# Antibody mutations at the interface with a DUF86 protein

The target is a bacterial DUF86 domain-containing protein.

Target sequence: MQRDEAYLLDMLLSSRDAQSVVAQLTREQFQSSRIHQLASLKAIETIGEAASRISDAFRAEHPEIPWHEIIGMRNRLIHAYFEVDIEKVWETIQDDLPPLIDHLQLLVPPEEP

Starting antibody Fv, numbered sequentially along each chain: VH: QVQLVQSGAEVKKPGASVKVSCKASGYTFTDYAINWMRQAPGQGLEWMGWIRPDNGQTTYADKFQGRVTFTLDTSISTAYMELSRLRSDDTAVYYCARALSPGYITIAAYWGQGTLVTVSS VL: DVVMTQSPLSLPVTLGQPASISCRSSQSLVGRFGYLLLHWYLQKPGQSPQLLIYLGSIRDSGVPDRFSGSGSGTDFTLKISRVEAEDVGVYYCMQDRGRRGTFGQGTKLEIK

Folding the sequences together gives this model.
Amino acid sequence: MQRDEAYLLDMLLSSRDAQSVVAQLTREQFQSSRIHQLASLKAIETIGEAASRISDAFRAEHPEIPWHEIIGMRNRLIHAYFEVDIEKVWETIQDDLPPLIDHLQLLVPPEEP
Amino acid sequence: QVQLVQSGAEVKKPGASVKVSCKASGYTFTDYAINWMRQAPGQGLEWMGWIRPDNGQTTYADKFQGRVTFTLDTSISTAYMELSRLRSDDTAVYYCARALSPGYITIAAYWGQGTLVTVSS
Amino acid sequence: DVVMTQSPLSLPVTLGQPASISCRSSQSLVGRFGYLLLHWYLQKPGQSPQLLIYLGSIRDSGVPDRFSGSGSGTDFTLKISRVEAEDVGVYYCMQDRGRRGTFGQGTKLEIK
Repeated sequence: MQRDEAYLLDMLLSSRDAQSVVAQLTREQFQSSRIHQLASLKAIETIGEAASRISDAFRAEHPEIPWHEIIGMRNRLIHAYFEVDIEKVWETIQDDLPPLIDHLQLLVPPEEP
Repeated sequence: QVQLVQSGAEVKKPGASVKVSCKASGYTFTDYAINWMRQAPGQGLEWMGWIRPDNGQTTYADKFQGRVTFTLDTSISTAYMELSRLRSDDTAVYYCARALSPGYITIAAYWGQGTLVTVSS
Repeated sequence: DVVMTQSPLSLPVTLGQPASISCRSSQSLVGRFGYLLLHWYLQKPGQSPQLLIYLGSIRDSGVPDRFSGSGSGTDFTLKISRVEAEDVGVYYCMQDRGRRGTFGQGTKLEIK
């Protein structure tokens, strides 16, 4: 039995973690902070890993989530010599995580009242 | 019902400053960003920036950087926009707007009624 | 610096006929996850603007299904399948890449 709901929650929490890592930073501050860059990349990687474990059936039922792009993201952000594309990481957090979080919130059971 | 009520029209001389208020109701003020826009008479919309009430973080459009300041008073659920060193081409209706969701900072879902600021000598 | 260009700037339409408004950006508005960072607003005469469509194609609550948005890359379209009298106003596209906004110049829709 697949645990799609647990992986959806992992995606949601990791997306929120990525936002939290950069919440108090400017783009310039992020570009000069190796620790925040690595933390952000790890959070994005975790999103992709959780998405890859979601069942094919569930993914087909929810095409509003960009499964292929999410799963492939970590490979596109990591280059040889551990060169992280810092600008792409920043842009992903700013532009792509907000709509992803909203979609995931509709699919994850609401928090207990 | 989400509601944003702005302060009344103002007339200013060049070189002065103006501070427009935006009082929010019907939702948890600290959960949603406030965007500011303006519209000169007969012209289109222009985005000025946003402020997050939860942490005070701001972003200003390049055109207004150094002249505009966004502030908050969370005790009365009110956002403020202050524009300094006014020029005649700052004559416009100024709008505040609440973001669509906590994550959609720049998608303006609920708008105030607008505040006309007239700058004339 | 994203530049937004709308066309046409003025759109007279016969009541009941379709309408189409184009918006073009100087840079791609497709996020890394494929989200469209382009939104549409309508400002009816004498009113504040209202959100119409966000993320390229999602209608805001209460927006009739005769409105649809589409696009990819740098080219985006708002369509109204059958124009009604209440659709009169100025339509703006707005991009928000990097959480920094830019509006198009606006398209004034009028009934002939």

Nothing here is measured: every structure and outcome is a computational prediction.

Trial 1. The binder is changed by light p.Leu37Gln, and the predicted result is a large impairment of binding. Leu37, in CDR-L1, rests against target Asp95. The glutamine variant cannot be placed reliably on the target, suggesting that nonpolar packing matters here even beside an acidic residue. The starting design remains the parent sequence.

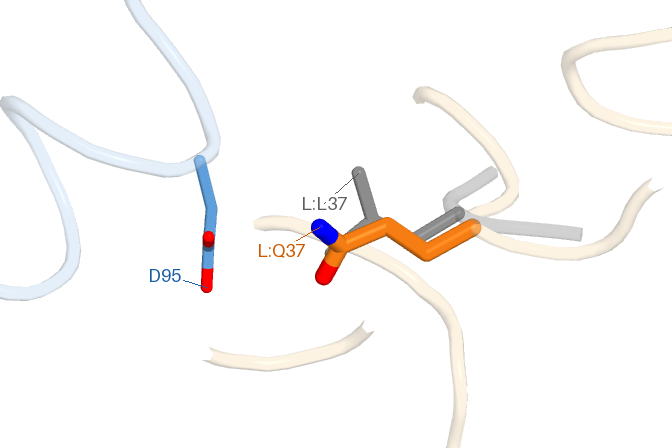
Light p.Leu37Gln beside target Asp95, with the old side chain gray, the new one orange and the target residue blue. Throughout, dashed lines are the polar contacts of just the one model drawn; the text goes by what most predictions agree on, which may be fewer bonds.

Trial 2. Assuming the binder acquires light p.Tyr35Phe/p.Leu37Ala, the complex is expected to be far less stable. Tyr35, also in CDR-L1, contacts target Pro66, Asp96, Pro99, Leu100 and His103 and hydrogen-bonds to the Leu100 backbone. The mutations remove its hydroxyl and shorten light Leu37. No dependable binding geometry emerges, and either loss could be responsible.

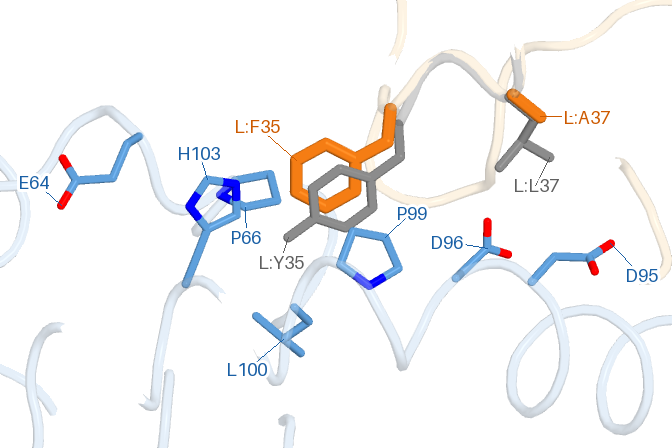
Light p.Tyr35Phe/p.Leu37Ala near target Pro66, Asp95, Asp96, Pro99 and Leu100.

Trial 3. If heavy p.Gln57Phe is tested, it should come out behind the parent sequence. Gln57, in CDR-H2, only grazes target Ala23 and Leu25. With phenylalanine the binder's placement becomes uncertain, which such faint original contacts do not explain.

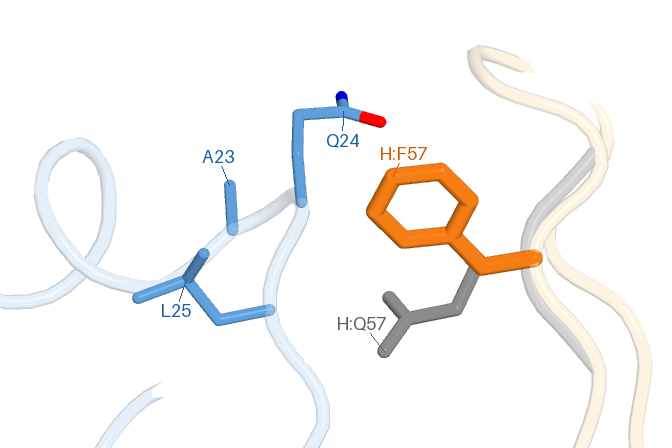
Heavy p.Gln57Phe, overlaid on the parent's pose, near target Ala23, Gln24 and Leu25.

Trial 4. Given heavy p.Tyr104Phe, predicted binding drops sharply. Tyr104, in CDR-H3, lies against target Pro98, Pro99 and Asp102. Phenylalanine keeps the ring, yet gives no trustworthy complex. The hydroxyl therefore seems to matter, although no hydrogen bond is seen that would account for this.

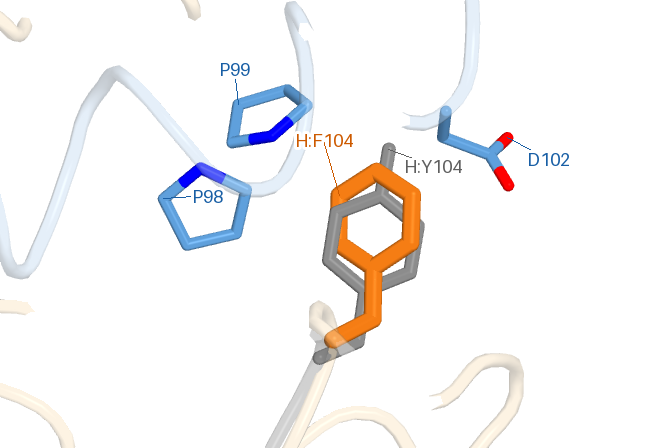
Heavy p.Tyr104Phe beside target Pro98, Pro99 and Asp102.

Trial 5. The binder is changed by heavy p.Asn55Tyr, and modelled binding is impaired. Asn55, in CDR-H2, brushes target Ala23 and Gln24. A bulky ring may fit poorly at this edge, but the variant's position is too uncertain to tell.

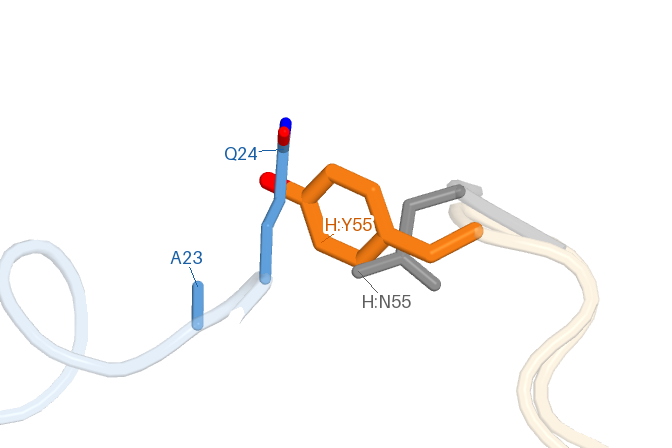
Heavy p.Asn55Tyr near target Ala23 and Gln24.

Trial 6. Assuming the binder acquires light p.Tyr35Trp, the complex is predicted to be much less stable. Tyrosine fits among target Pro66, Pro99 and Leu100, whereas tryptophan yields no convincing arrangement. Its larger ring system also lacks the hydroxyl, so aromatic character alone appears insufficient.

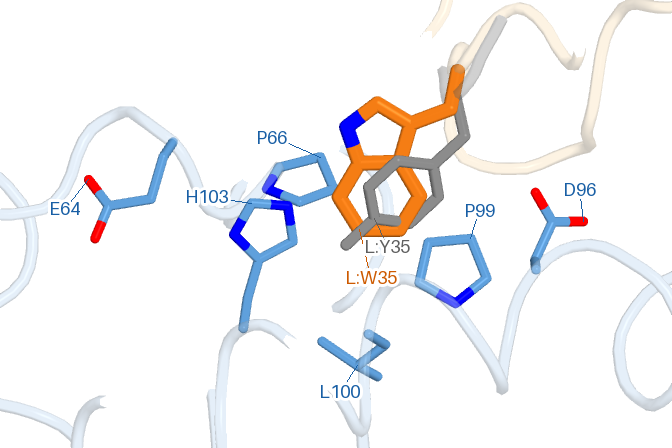
Light p.Tyr35Trp near target Pro66, Pro99, Leu100 and His103.

Trial 7. If heavy p.Gly103Gln/light p.Gly98Leu is tested, it should come out ahead of the parent sequence. In CDR-H3, glycine hardly reaches target Pro98, while glutamine packs against Pro98 and Ile101 and hydrogen-bonds to Asp102. In CDR-L3, leucine keeps the backbone hydrogen bond to target Asp95 and adds packing against Glu91 and Gln94. Light Arg97 gains a salt bridge to target Asp95, and light Arg99 loses its bond to the target Gln94 backbone. Filling unused space probably helps, though neither mutation can be credited alone. Both are carried forward.

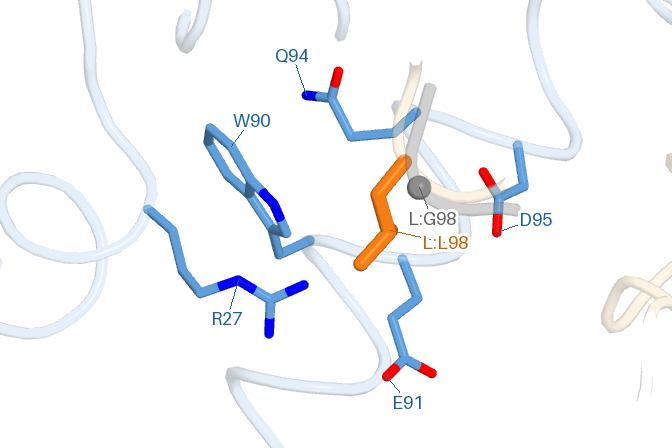
Light p.Gly98Leu near target Trp90, Glu91, Gln94 and Asp95.

Trial 8. Given light p.Arg32Asn, predicted binding rises greatly. Arg32, in CDR-L1, forms a salt bridge with target Glu91 but also sits against positively charged Lys88. Asparagine hydrogen-bonds to target Thr92 and the Lys88 backbone, touches Met73, and retains the backbone bond to Asp96. Relief of repulsion and the new hydrogen bonds plausibly outweigh the lost salt bridge. This mutation joins the parent sequence.

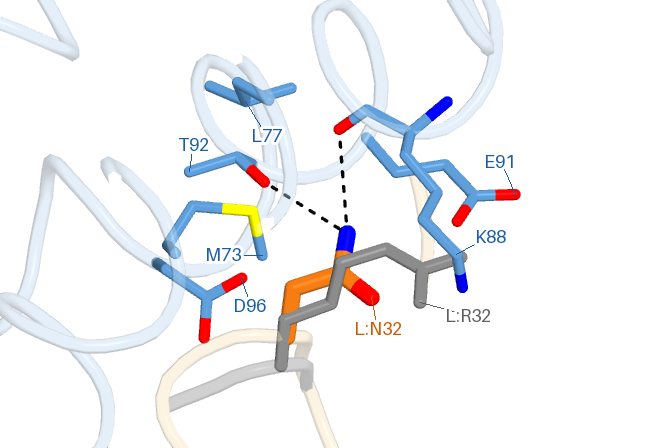
Light p.Arg32Asn among target Met73, Lys88, Glu91, Thr92 and Asp96.

Trial 9. The binder is changed by light p.Tyr35Gln, and computed binding is severely impaired. In this parent, tyrosine contacts target Pro66, Asp96, Pro99 and Leu100; glutamine keeps only Pro99. Light Phe33 also loses contact with target Leu100, and light Arg97 loses its salt bridge to Asp95. A flexible amide apparently cannot replace the ring's broad surface.

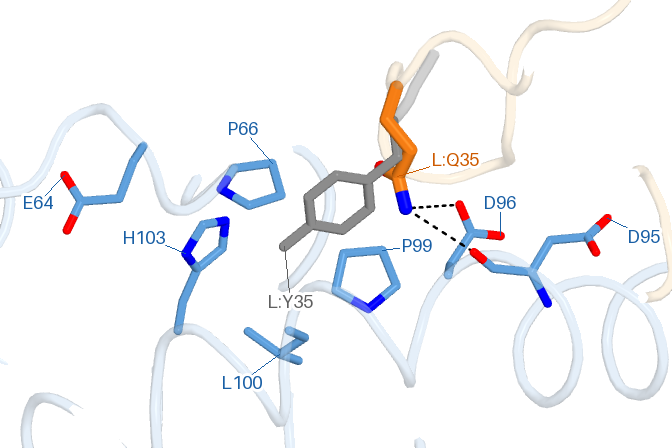
Light p.Tyr35Gln near target Pro66, Asp96, Pro99 and Leu100.

Trial 10. Assuming the binder acquires light p.Gly31Tyr/p.Asn32Phe, the modelled complex is far less stable. Gly31 scarcely meets target Asp96, while Asn32 supplies hydrogen bonds to target Lys88 and Thr92 that a phenylalanine side chain cannot make. The variant has no reliable placement, so crowding of CDR-L1 and lost polar contacts both remain possible causes.

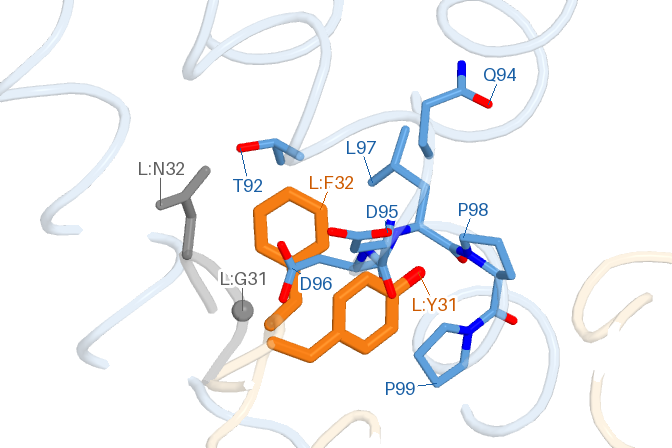
Light p.Gly31Tyr/p.Asn32Phe, overlaid on the parent's pose, near target Thr92, Asp95 and Asp96.

Trial 11. If light p.Phe33Lys is tested, it should come out far behind the parent sequence. Phe33, in CDR-L1, nestles among target Ile70, Met73, Thr92, Asp96, Leu97 and Leu100. With lysine, the binding geometry is unresolved. Placing a charge in this largely nonpolar patch is probably costly.

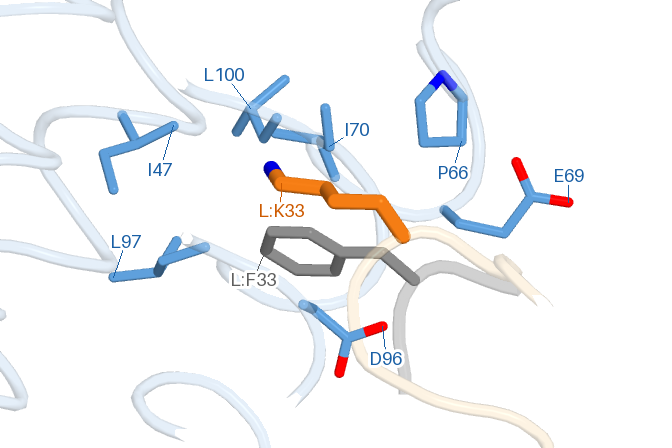
Light p.Phe33Lys, overlaid on the parent's pose, near target Ile70, Asp96, Leu97 and Leu100.

Trial 12. Given heavy p.Ser101Asp/light p.Asn32Ser, predicted binding drops steeply. Ser101, in CDR-H3, hydrogen-bonds to target Asp102; aspartate replaces that bond with neighbouring negative charges. Light Ser32 keeps the bonds to target Thr92 and Asp96 but loses the one to the Lys88 backbone, while light Tyr35 gains contact with His103. Repulsion is a likely contributor, though the two mutations are not tested separately.

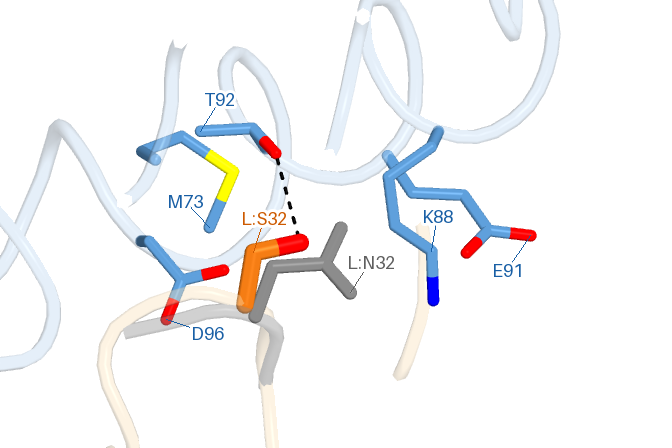
Light p.Asn32Ser among target Met73, Lys88, Thr92 and Asp96.

Trial 13. The binder is changed by light p.Gly31Ser, and predicted binding is enhanced. Where glycine only skims target Asp96, serine forms a hydrogen bond. This seems to outweigh losses nearby: light Phe33 and Tyr35 both lose contact with target Leu100, and light Arg97 gives up its salt bridge to Asp95. The serine enters the parent sequence.

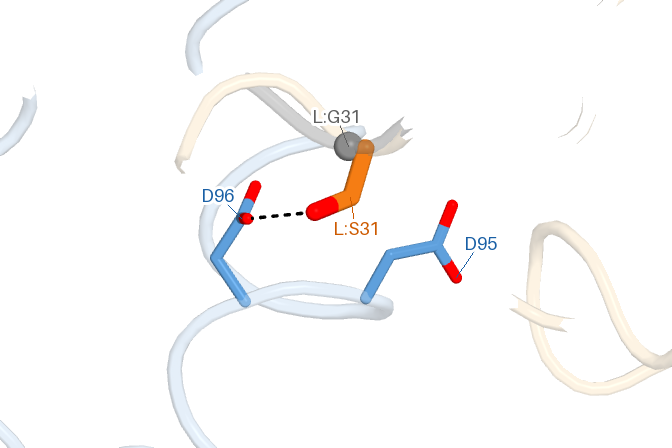
Light p.Gly31Ser beside target Asp95 and Asp96.

Trial 14. Assuming the binder acquires heavy p.Gln103Ile/light p.Leu98Arg, the complex is expected to be less stable. Isoleucine preserves packing against target Pro98 and Ile101 but loses the hydrogen bond that glutamine now makes to Gln19. Arginine gains salt bridges to target Glu87 and Glu91 but loses leucine's contact with Gln94. Some packing is added elsewhere. The new ion pairs may not repay the cost of shedding water, or the missing hydrogen bond may dominate.

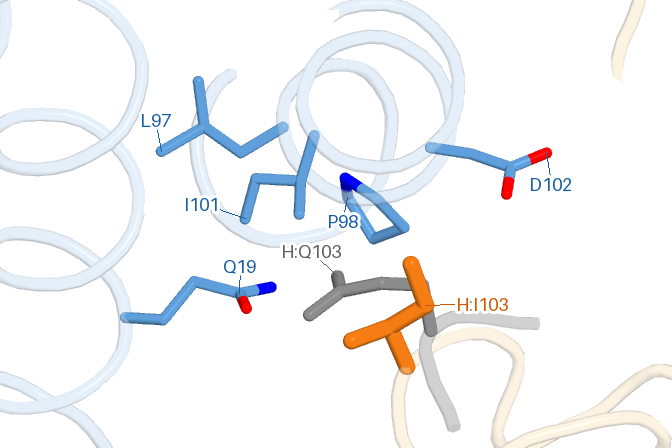
Heavy p.Gln103Ile near target Gln19, Pro98, Ile101 and Asp102.

Trial 15. If light p.Phe33Ile/p.Leu98Asn is tested, it should come out far behind the parent sequence. Isoleucine retains most of phenylalanine's partners but loses target Thr92, and asparagine loses leucine's packing against target Glu91 and Gln94. Both backbone hydrogen bonds survive, which points to reduced side-chain packing at one or both positions.

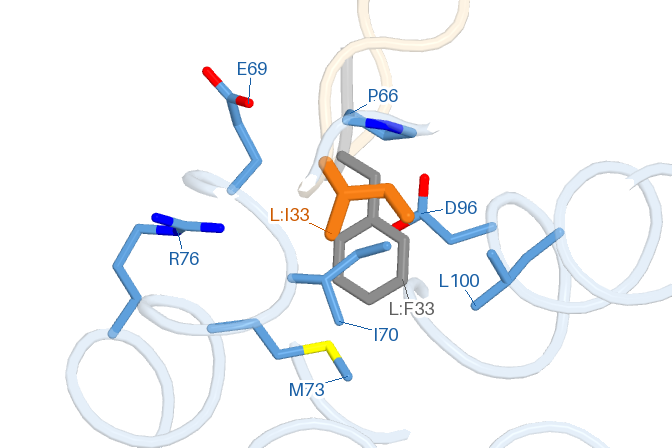
Light p.Phe33Ile among target Pro66, Glu69, Ile70, Met73 and Asp96.

The best design of the series carries heavy p.Gly103Gln and light p.Gly31Ser/p.Arg32Asn/p.Gly98Leu. It ranks far above the start in the predictions, and its interface is modelled with confidence.

Final sequence: VH: QVQLVQSGAEVKKPGASVKVSCKASGYTFTDYAINWMRQAPGQGLEWMGWIRPDNGQTTYADKFQGRVTFTLDTSISTAYMELSRLRSDDTAVYYCARALSPQYITIAAYWGQGTLVTVSS VL: DVVMTQSPLSLPVTLGQPASISCRSSQSLVSNFGYLLLHWYLQKPGQSPQLLIYLGSIRDSGVPDRFSGSGSGTDFTLKISRVEAEDVGVYYCMQDRLRRGTFGQGTKLEIK

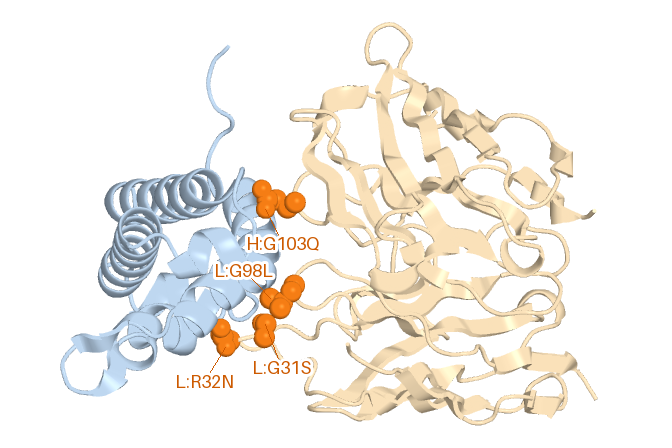
The whole final complex, with the target pale blue, the binder pale orange and side chains that differ from the start as orange spheres.

For this target, the predictions favor a binder whose CDR-L1, CDR-L3 and CDR-H3 grip the helical stretch from Lys88 to Asp102. Light Phe33 and Tyr35 supply aromatic packing, the first against target Ile70 and Met73 and the second against Pro66 and Pro99, while heavy Tyr104 covers Pro99 and Asp102. Leucine suits light position 37, against target Asp95, and appears to suit light position 98, against Glu91 and Gln94.

Around that packing, the predictions favor neutral hydrogen-bonding side chains: light Ser31 for target Asp96, light Asn32 for Glu91, Thr92 and the Lys88 backbone, heavy Ser101 for Asp102, and heavy Gln103 for Gln19. The evidence for light Leu98 and heavy Ser101 and Gln103 comes only from paired mutations.

The predictions disfavor like charges beside target Lys88 or, probably, Asp102, a charge in place of light Phe33, and aromatic rings at heavy positions 55 and 57 or at light 31 and 32 together. They also favor keeping light Tyr35 and heavy Tyr104, where even the aromatic replacements tried fare poorly.